Designing a minibinder against a Cache domain-containing protein from Burkholderiales

This site poses a problem of mixed chemistry. Much of it is loop, lined with lysines, asparagines and exposed backbone, and among these polar groups lie a tryptophan, prolines and several aliphatic side chains. A binder has to cover the nonpolar surface without stranding the polar groups beside it. The target was a Cache domain-containing protein from Burkholderiales, and the binder had 89 residues.

Target sequence: MTKEEKMAQLLRYFMLGLCIFLFQSQVCLAAEESTPEQAKAMVKKAIAYYSANGREKTMAMVNDTNGMFNERDLYIVMYDLTGTVIAHGANKKLVGKNIIELRDVNGVLIMQEHLAAAKGKNDGWVNYKWPHPKKNELGNKSMYNEIVDDVMFACGIYR

Starting binder: QREKLRRILKNPDEVLPRVQKIAVLFYGRNPDDDDDDDDDDVDFFDLLQFIGFLNQTDPDDPKYKEYLELFIDFVSKNEELMEIAEELE

The two are predicted to dock like this:
């Protein structure tokens, strides 16, 4: 190969490597961030599973941190309509706690807003301040909510 | 334990940021542990209640000091919470 042919081949490999690197960086950034649509879809998925399999199997699947309702940073929480946690995809030690009086740092009655959202307020969405697991700070959390029978299903993201 | 917490929370302007930091760091620990102590991992909800009471109460209101002392008592009885609080000093 001539000196010029070697240089051209090296430039092609460099340009190809740069394109692959830039593409992977964009895909990695997008893949790490859950969207409101993905949280809503997770709620719909849990409700469909509930309709097919019943309450007990759904609670077990939600509580399984390796189950079908745990994906990236998304998980499902199930509540009864009094504000008691009945299943929790991130921390099953929260199961059995009633949080109807819990407020965020701005005084938002978190669970009461969840219930209002599930009844149609703000198209099913509630916003409040909640600890961010990766930033050691309070973040802006948005939770989508739907009620089926006597159970509320919720899934959220940090904005 | 209580006197150390009172020192950590002595500056009125730093109370809410530090109480919030304690709660955030506690929330970030592994929540998947088996149920060997029913209330330790749910102490986070109680921490949020204390933050809410403090944030909504005028620092000059006698109830503010009352809520702060309840928070101090609560944290002083939990080894992990005390370890977290001591790291803020």

All structures here were computed, and every verdict on binding is a prediction drawn from a modelled interface rather than a measurement.

The starting binder presented its second and third helices to the site. From helix 2, Gln20, Val24, Leu25 and Tyr27 lay along the target's stretch from Trp130 to Leu138. From helix 3, Phe44 met the target's Trp130 and Pro131, Phe45 met Leu94, Lys97, Ile99 and Leu102, and Ile51 and Asn55 reached Val105. An aspartate-rich segment joined the helices. Each variant was made from, and compared with, the best design to that point, which I call the working design. Swaps always refer to binder residues.

1. Pro31Lys seemed to enhance predicted affinity greatly. The proline, at the end of helix 2, had rested against the target's Asn91, and the lysine did the same. The gains came nearby, where the backbone of binder residues Asn30, Asp33 and Asp35 formed hydrogen bonds with the target's Lys93, although binder Val24 and Leu48 drew away from target Pro131 and Trp130, respectively. Removing the proline ring may have let the connecting segment settle around Lys93. The swap was kept.

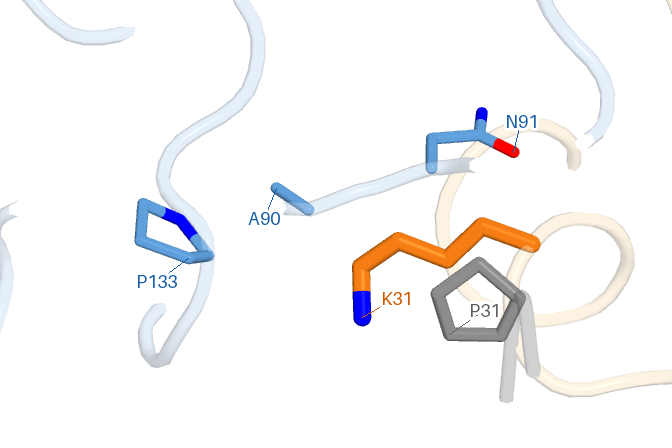
Pro31Lys beside target Ala90, Asn91 and Pro133, with the old side chain gray, the new one orange and target residues blue, as in the other close-ups. In every panel, a dashed line is a polar contact in that particular model; the text counts only contacts that most of the models share.

2. Introduced into the working design, Gly28Lys gave a large boost to predicted binding. The glycine in helix 2 had made no lasting contact. The lysine reached across the target's Pro133 and hydrogen-bonded to the backbone of His132 and Lys135. Exposed carbonyls are good partners for an ammonium group, which probably explains how a positive side chain could suit a loop carrying lysines of its own. Binder Val24 also regained target Pro131, while binder Lys21 traded its hydrogen bond to target Asn136 for simple packing. Lys28 was carried forward.

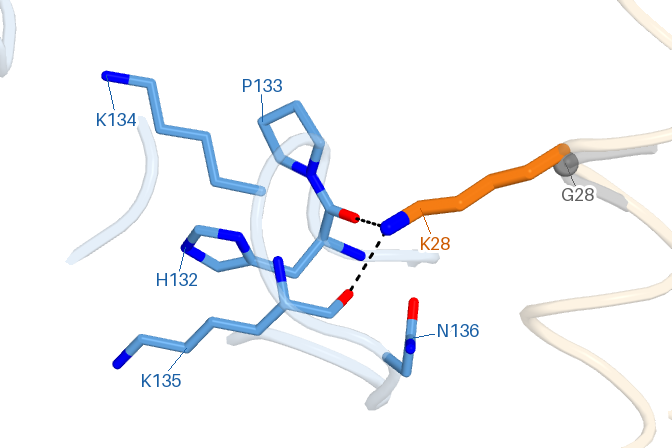
Gly28Lys with the target loop from His132 to Asn136.

3. Val19Ala was probably a neutral change for predicted binding. Neither side chain at this helix 2 position engaged the target, so trimming it removed no interface surface. Binder Gln49 lost a hydrogen bond to the backbone of target Arg103, at no evident cost. Val19 stayed.

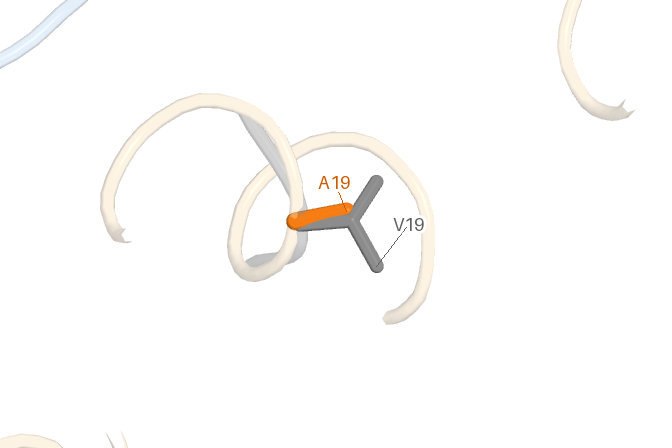
Val19Ala, with no target residue near enough to draw.

4. Tyr27Val brought a steep decline in predicted affinity from the working design. The tyrosine in helix 2 had lain against the target's Asn91, Trp130 and Pro131 and hydrogen-bonded to Asn91 and Trp130. With valine, the complex could not be modelled with confidence, so there were no new contacts to read. A short, branched side chain offers neither the ring's surface nor its hydroxyl, and I infer that the tyrosine was an anchor. It was retained.

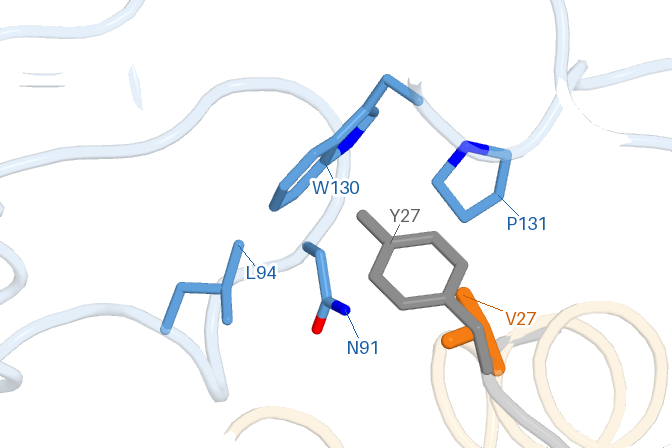
Tyr27Val with target Asn91, Leu94, Trp130 and Pro131.

5. The Gly52Ala variant was predicted to bind about equally well. The glycine in helix 3 had only grazed the target's Val105, whereas the added methyl packed against it. Binder Phe45 and Gln49 also picked up contact with target Lys97 and Arg103, respectively. The methyl evidently fitted but added too little to register, and the swap was not taken up at this point.

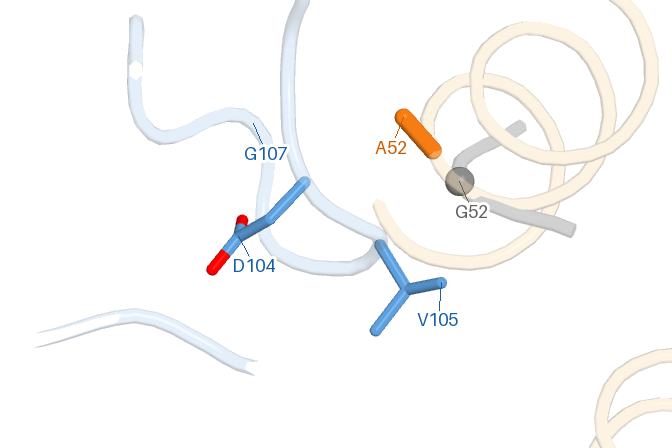
Gly52Ala near target Asp104, Val105 and Gly107.

6. With Phe53Asp, computed affinity was maintained. Exchanging an aromatic ring for a carboxylate is chemically drastic, but neither made steady contact with the target from this place on helix 3. The working design kept its phenylalanine.

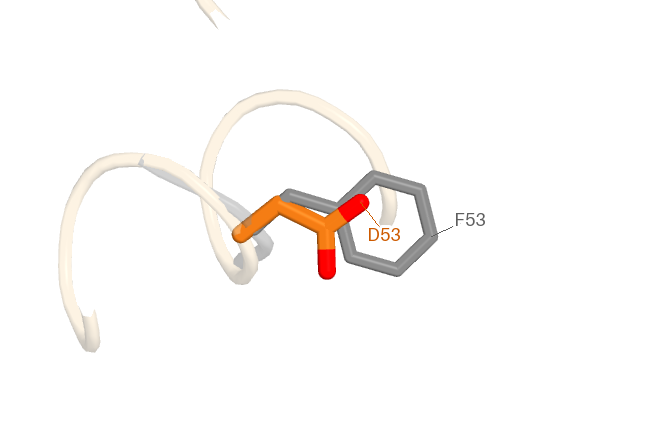
Phe53Asp, with no target residue within drawing range.

7. Leu25Val seemed to leave predicted affinity intact. The leucine in helix 2 had leaned on the target's Asn136, and the shorter valine still reached it. This contact with a polar loop residue apparently did not depend on the exact shape of the side chain. Leu25 remained.

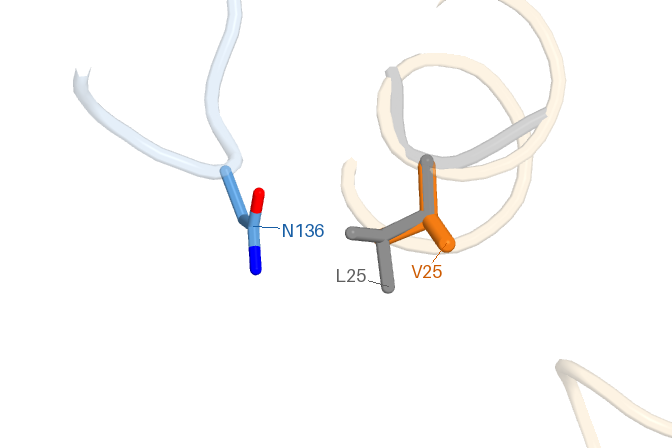
Leu25Val beside target Asn136.

8. Placed in the working design, Gln20Trp badly impaired modelled binding. The glutamine in helix 2 had packed against the target's Leu138, and the indole touched both Leu138 and Val105. Elsewhere, binder Lys28 gained a hydrogen bond to the backbone of target Pro133, and binder Gln49 lost its bond to Arg103. These contacts do not explain so large a drop, though the rigid ring may have been awkward to accommodate. The swap was dropped.

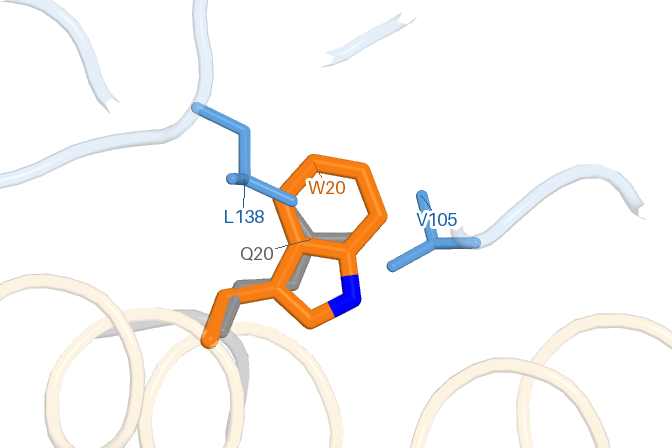
Gln20Trp with target Val105 and Leu138.

9. Val24Leu/Leu25Ile/Tyr27Thr made what was probably a much worse binder, by prediction. All the swaps fell on the face of helix 2, where Val24 had nestled among the target's Pro131, Asn136, Glu137 and Leu138, Leu25 had touched Asn136, and Tyr27 had met Asn91, Trp130 and Pro131. No reliable bound arrangement emerged. Losing the tyrosine could have been enough, given variant 4, but the other swaps cannot be cleared. None was kept.

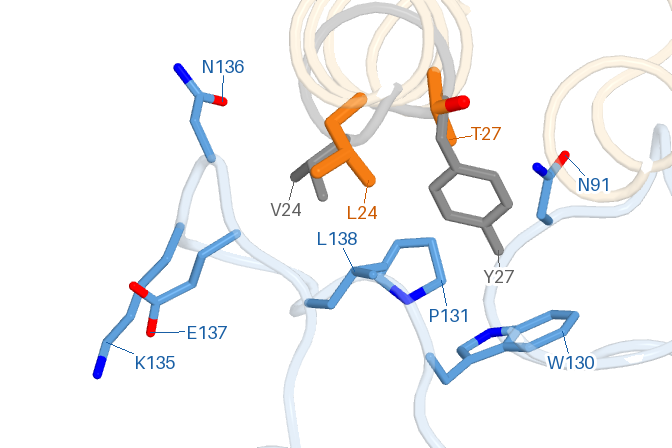
The Val24Leu and Tyr27Thr swaps with target Asn91, Trp130, Pro131 and Lys135 to Leu138.

10. For Val24Ile, predicted affinity fell far below that of the working design. The isoleucine still touched the target's Asn136, Glu137 and Leu138 but missed Pro131, and the neighbouring binder Leu25 came off Asn136. When one extra methylene costs this much, I suspect a close steric fit, with the larger residue disturbing how helix 2 sat against the loop. Val24 stayed.

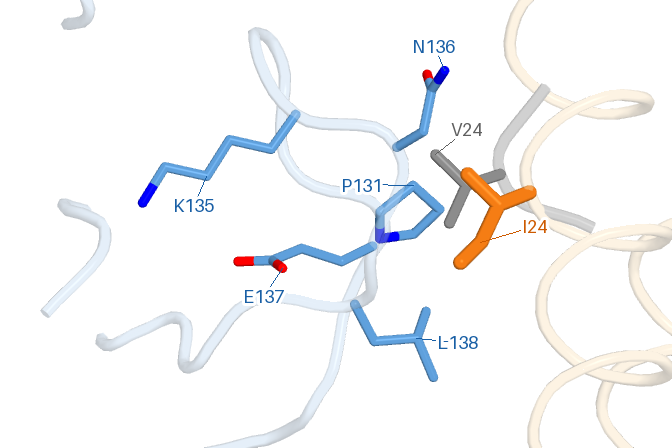
Val24Ile among target Pro131, Lys135, Asn136, Glu137 and Leu138.

11. The Tyr27Lys/Asp33Asn/Leu48Phe variant was predicted to bind far worse. Besides removing the tyrosine ring, it neutralised a loop aspartate whose backbone had bonded to the target's Lys93. It also enlarged a helix 3 leucine that had only brushed target Leu102, Arg103, Val105 and Trp130. The model could not place this binder with any certainty. That echoed the earlier replacements of Tyr27, although the blame cannot be apportioned here. The working design was unchanged.

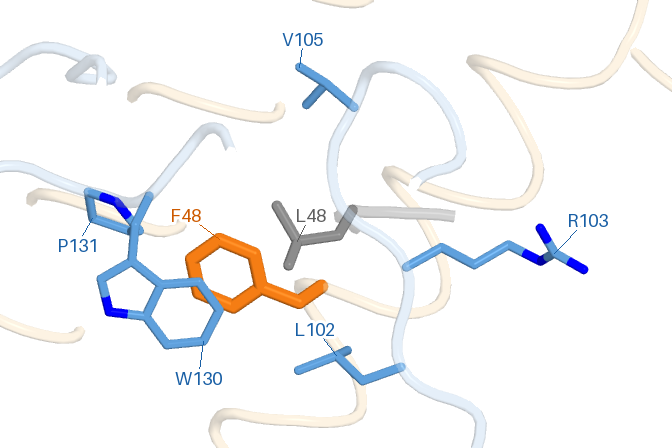
The Leu48Phe swap with target Leu102, Arg103, Val105, Trp130 and Pro131.

12. With Val24His/Lys28Tyr/Gln56Thr, computed affinity decreased sharply. His24 hydrogen-bonded to the backbone of the target's His132 and Lys135, previously the partners of binder Lys28, but gave up Leu138. Tyr28 lay along target Pro131 to Pro133 and bonded to the Pro131 backbone, while position 56 remained marginal near target Asn106. Binder Leu25 again lost target Asn136. The new hydrogen bonds may not have made up for crowding at 24 and the loss of the ammonium group at 28, but these effects were not separated. The variant was set aside.

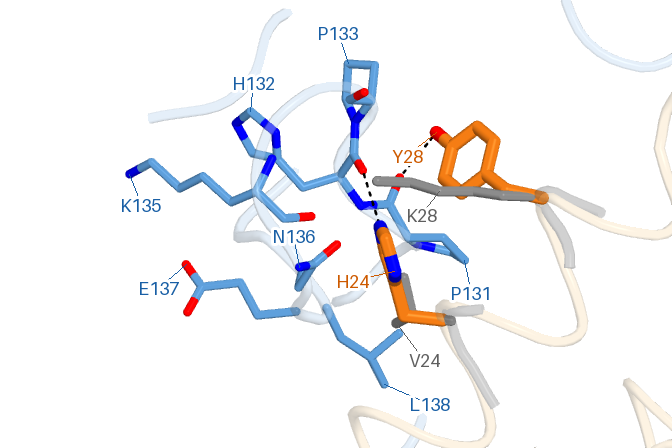
The Val24His and Lys28Tyr swaps with target Pro131 to Pro133 and Lys135 to Leu138.

13. Asp41Met/Gly52Ala/Asn55Lys, all in helix 3, seemed to enhance predicted affinity. Asp41 had formed a salt bridge with the target's Lys97, whereas the methionine lay against Lys93 and Leu94, a reasonable setting for a flexible nonpolar chain. Ala52 packed on target Val105. Lys55 kept the asparagine's hydrogen bond to target Asn106 but not the one to the Val105 backbone. Meanwhile binder Asp35 and Asp40 formed salt bridges with target Lys93, and binder Lys31 bonded to the backbone of Ala90. Ala52 alone had been neutral, which points toward the other swaps or the combination without singling out either. This became the working design.

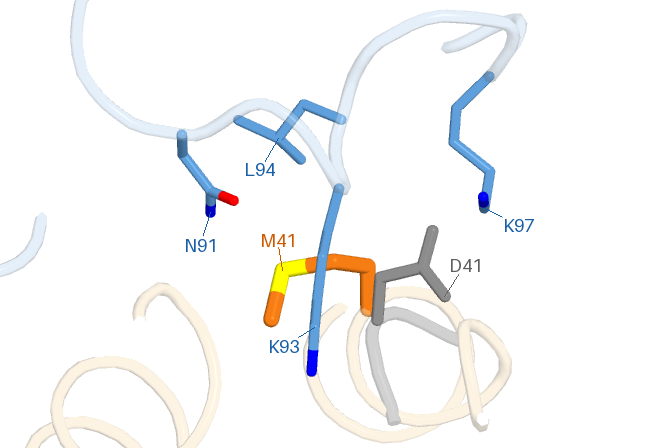
The Asp41Met swap with target Asn91, Lys93, Leu94 and Lys97.

14. Added to the working design, Glu79Pro did not appreciably alter predicted binding. The position lay in helix 5, and neither residue engaged the target. Proline can disrupt a helix, so this result is no assurance about the stability of the fold. Glu79 was retained.

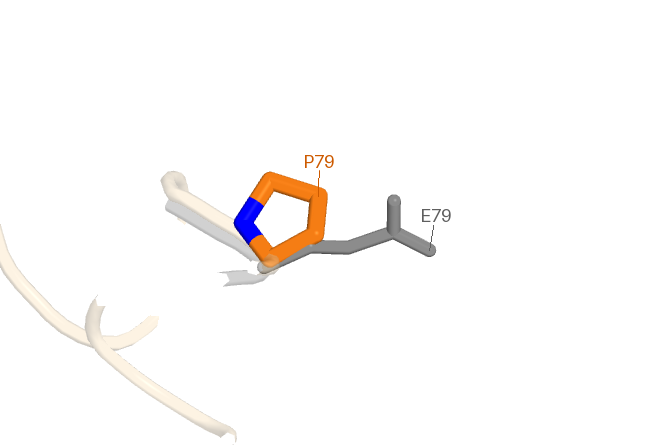
Glu79Pro, with no target residue close enough to show.

15. Tyr27Phe/Lys31Pro/Ala52Ile probably gave a worse binder, according to the prediction. Phe27 kept the packing on the target's Trp130 and Pro131 and added Asn91 and Leu94, but it lost the hydrogen bond to Trp130 and bonded to Asn91 through its own backbone. Pro31 gave up the lysine's bond to target Ala90 and made a main-chain bond with Lys92. Ile52 spread over target Arg103 to Val105. Binder Asn30 and Asp35 lost their links to target Lys93, although Arg29 gained one. The decline fits both the missing hydroxyl and the reversal of variant 1, and the isoleucine may have contributed. Still, with a ring at 27 the complex could be modelled. These swaps were not kept.

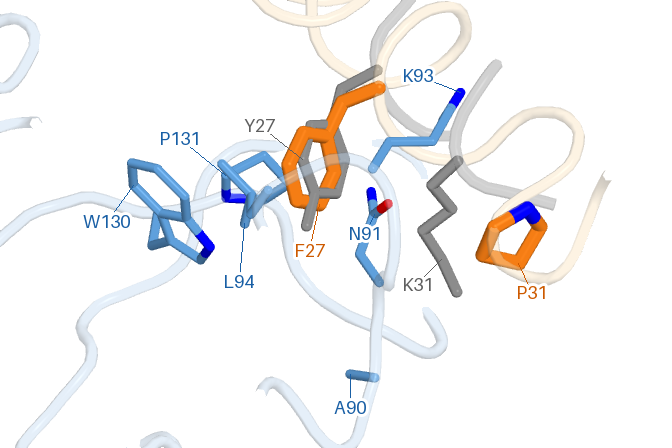
The Tyr27Phe and Lys31Pro swaps with target Ala90, Asn91, Lys93, Leu94, Trp130 and Pro131.

16. Gln49Gly/Phe53Asp/Ala85Val showed no real departure from the working design in predicted affinity. Gln49 in helix 3 had packed against the target's Arg103 and bonded to its backbone, whereas glycine scarcely reached it. Asp53 now formed a salt bridge with that arginine, binder Asp35 lost its bridge to target Lys93, and position 85 stayed clear of the target. Either gains and losses cancelled, or the contacts with Arg103 counted for little. Nothing was carried forward.

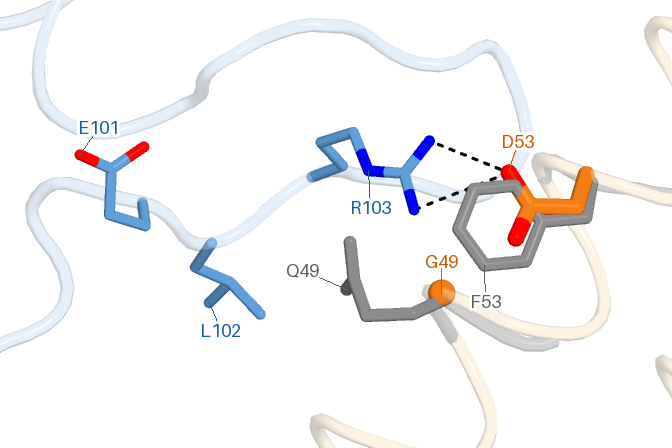
The Gln49Gly and Phe53Asp swaps near target Glu101, Leu102 and Arg103.

17. The Gln49Arg variant was expected to bind about as well as the working design. The arginine made no steady contact, so the glutamine's packing and hydrogen bond at the target's Arg103 both disappeared. That this cost nothing evident suggested they were dispensable. Gln49 stayed.

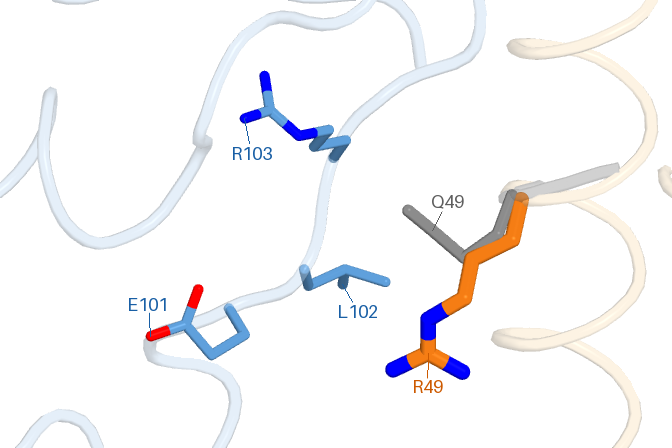
Gln49Arg near target Glu101, Leu102 and Arg103.

18. With Gln49Gly alone, modelled affinity was maintained. The glycine had no lasting contact with the target's Arg103, and this time there was no Asp53 to compensate. The salt bridge in variant 16 therefore seems not to have been needed to offset the loss of the glutamine. The swap was not adopted.

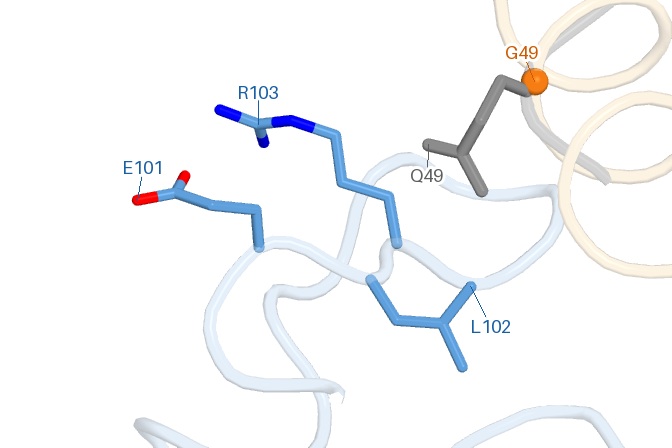
Gln49Gly near target Glu101, Leu102 and Arg103.

The best design overall was variant 13, which carried Gly28Lys/Pro31Lys/Asp41Met/Gly52Ala/Asn55Lys relative to the start. Its interface was modelled with confidence, and it was predicted to bind far better than the starting binder.

Final binder: QREKLRRILKNPDEVLPRVQKIAVLFYKRNKDDDDDDDDDMVDFFDLLQFIAFLKQTDPDDPKYKEYLELFIDFVSKNEELMEIAEELE

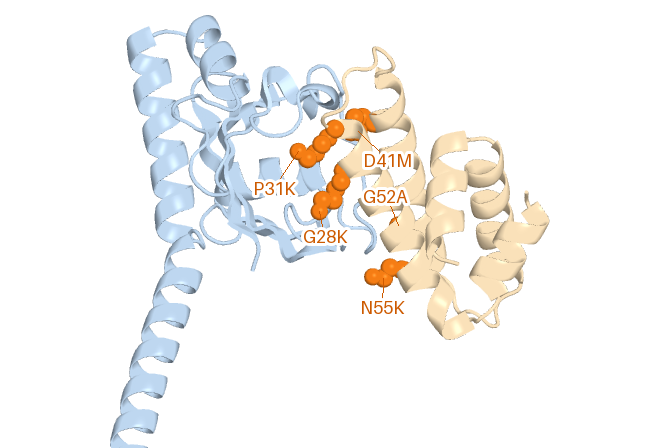
The whole final complex, with the target pale blue, the binder pale orange and the side chains that differ from the start shown as orange spheres.

For this target, the predictions favor a closely fitted helix 2. They favor tyrosine at binder position 27, with its ring on the target's Trp130 and Pro131 and hydrogen bonds to Asn91 and Trp130. They also favor a compact valine at 24 against target Pro131 and Asn136 to Leu138, and a lysine at 28 to reach the backbone of the His132 to Lys135 loop. Lysine is preferred to proline at 31, probably because it lets the following acidic segment engage the target's Lys93.

On helix 3, the favored design has Met41 on the target's Lys93 and Leu94, Ala52 on Val105 and Lys55 bonded to Asn106, a set supported only as a group. Binder Phe44, Phe45 and Ile51 cover much of the nonpolar surface, but they were never varied. Positions 19, 25, 49, 53 and 79 tolerated the swaps tried. The predictions argue against losing the ring at 27, enlarging the side chain at 24 or placing tryptophan at 20, even where the bulkier residue appears to add contacts.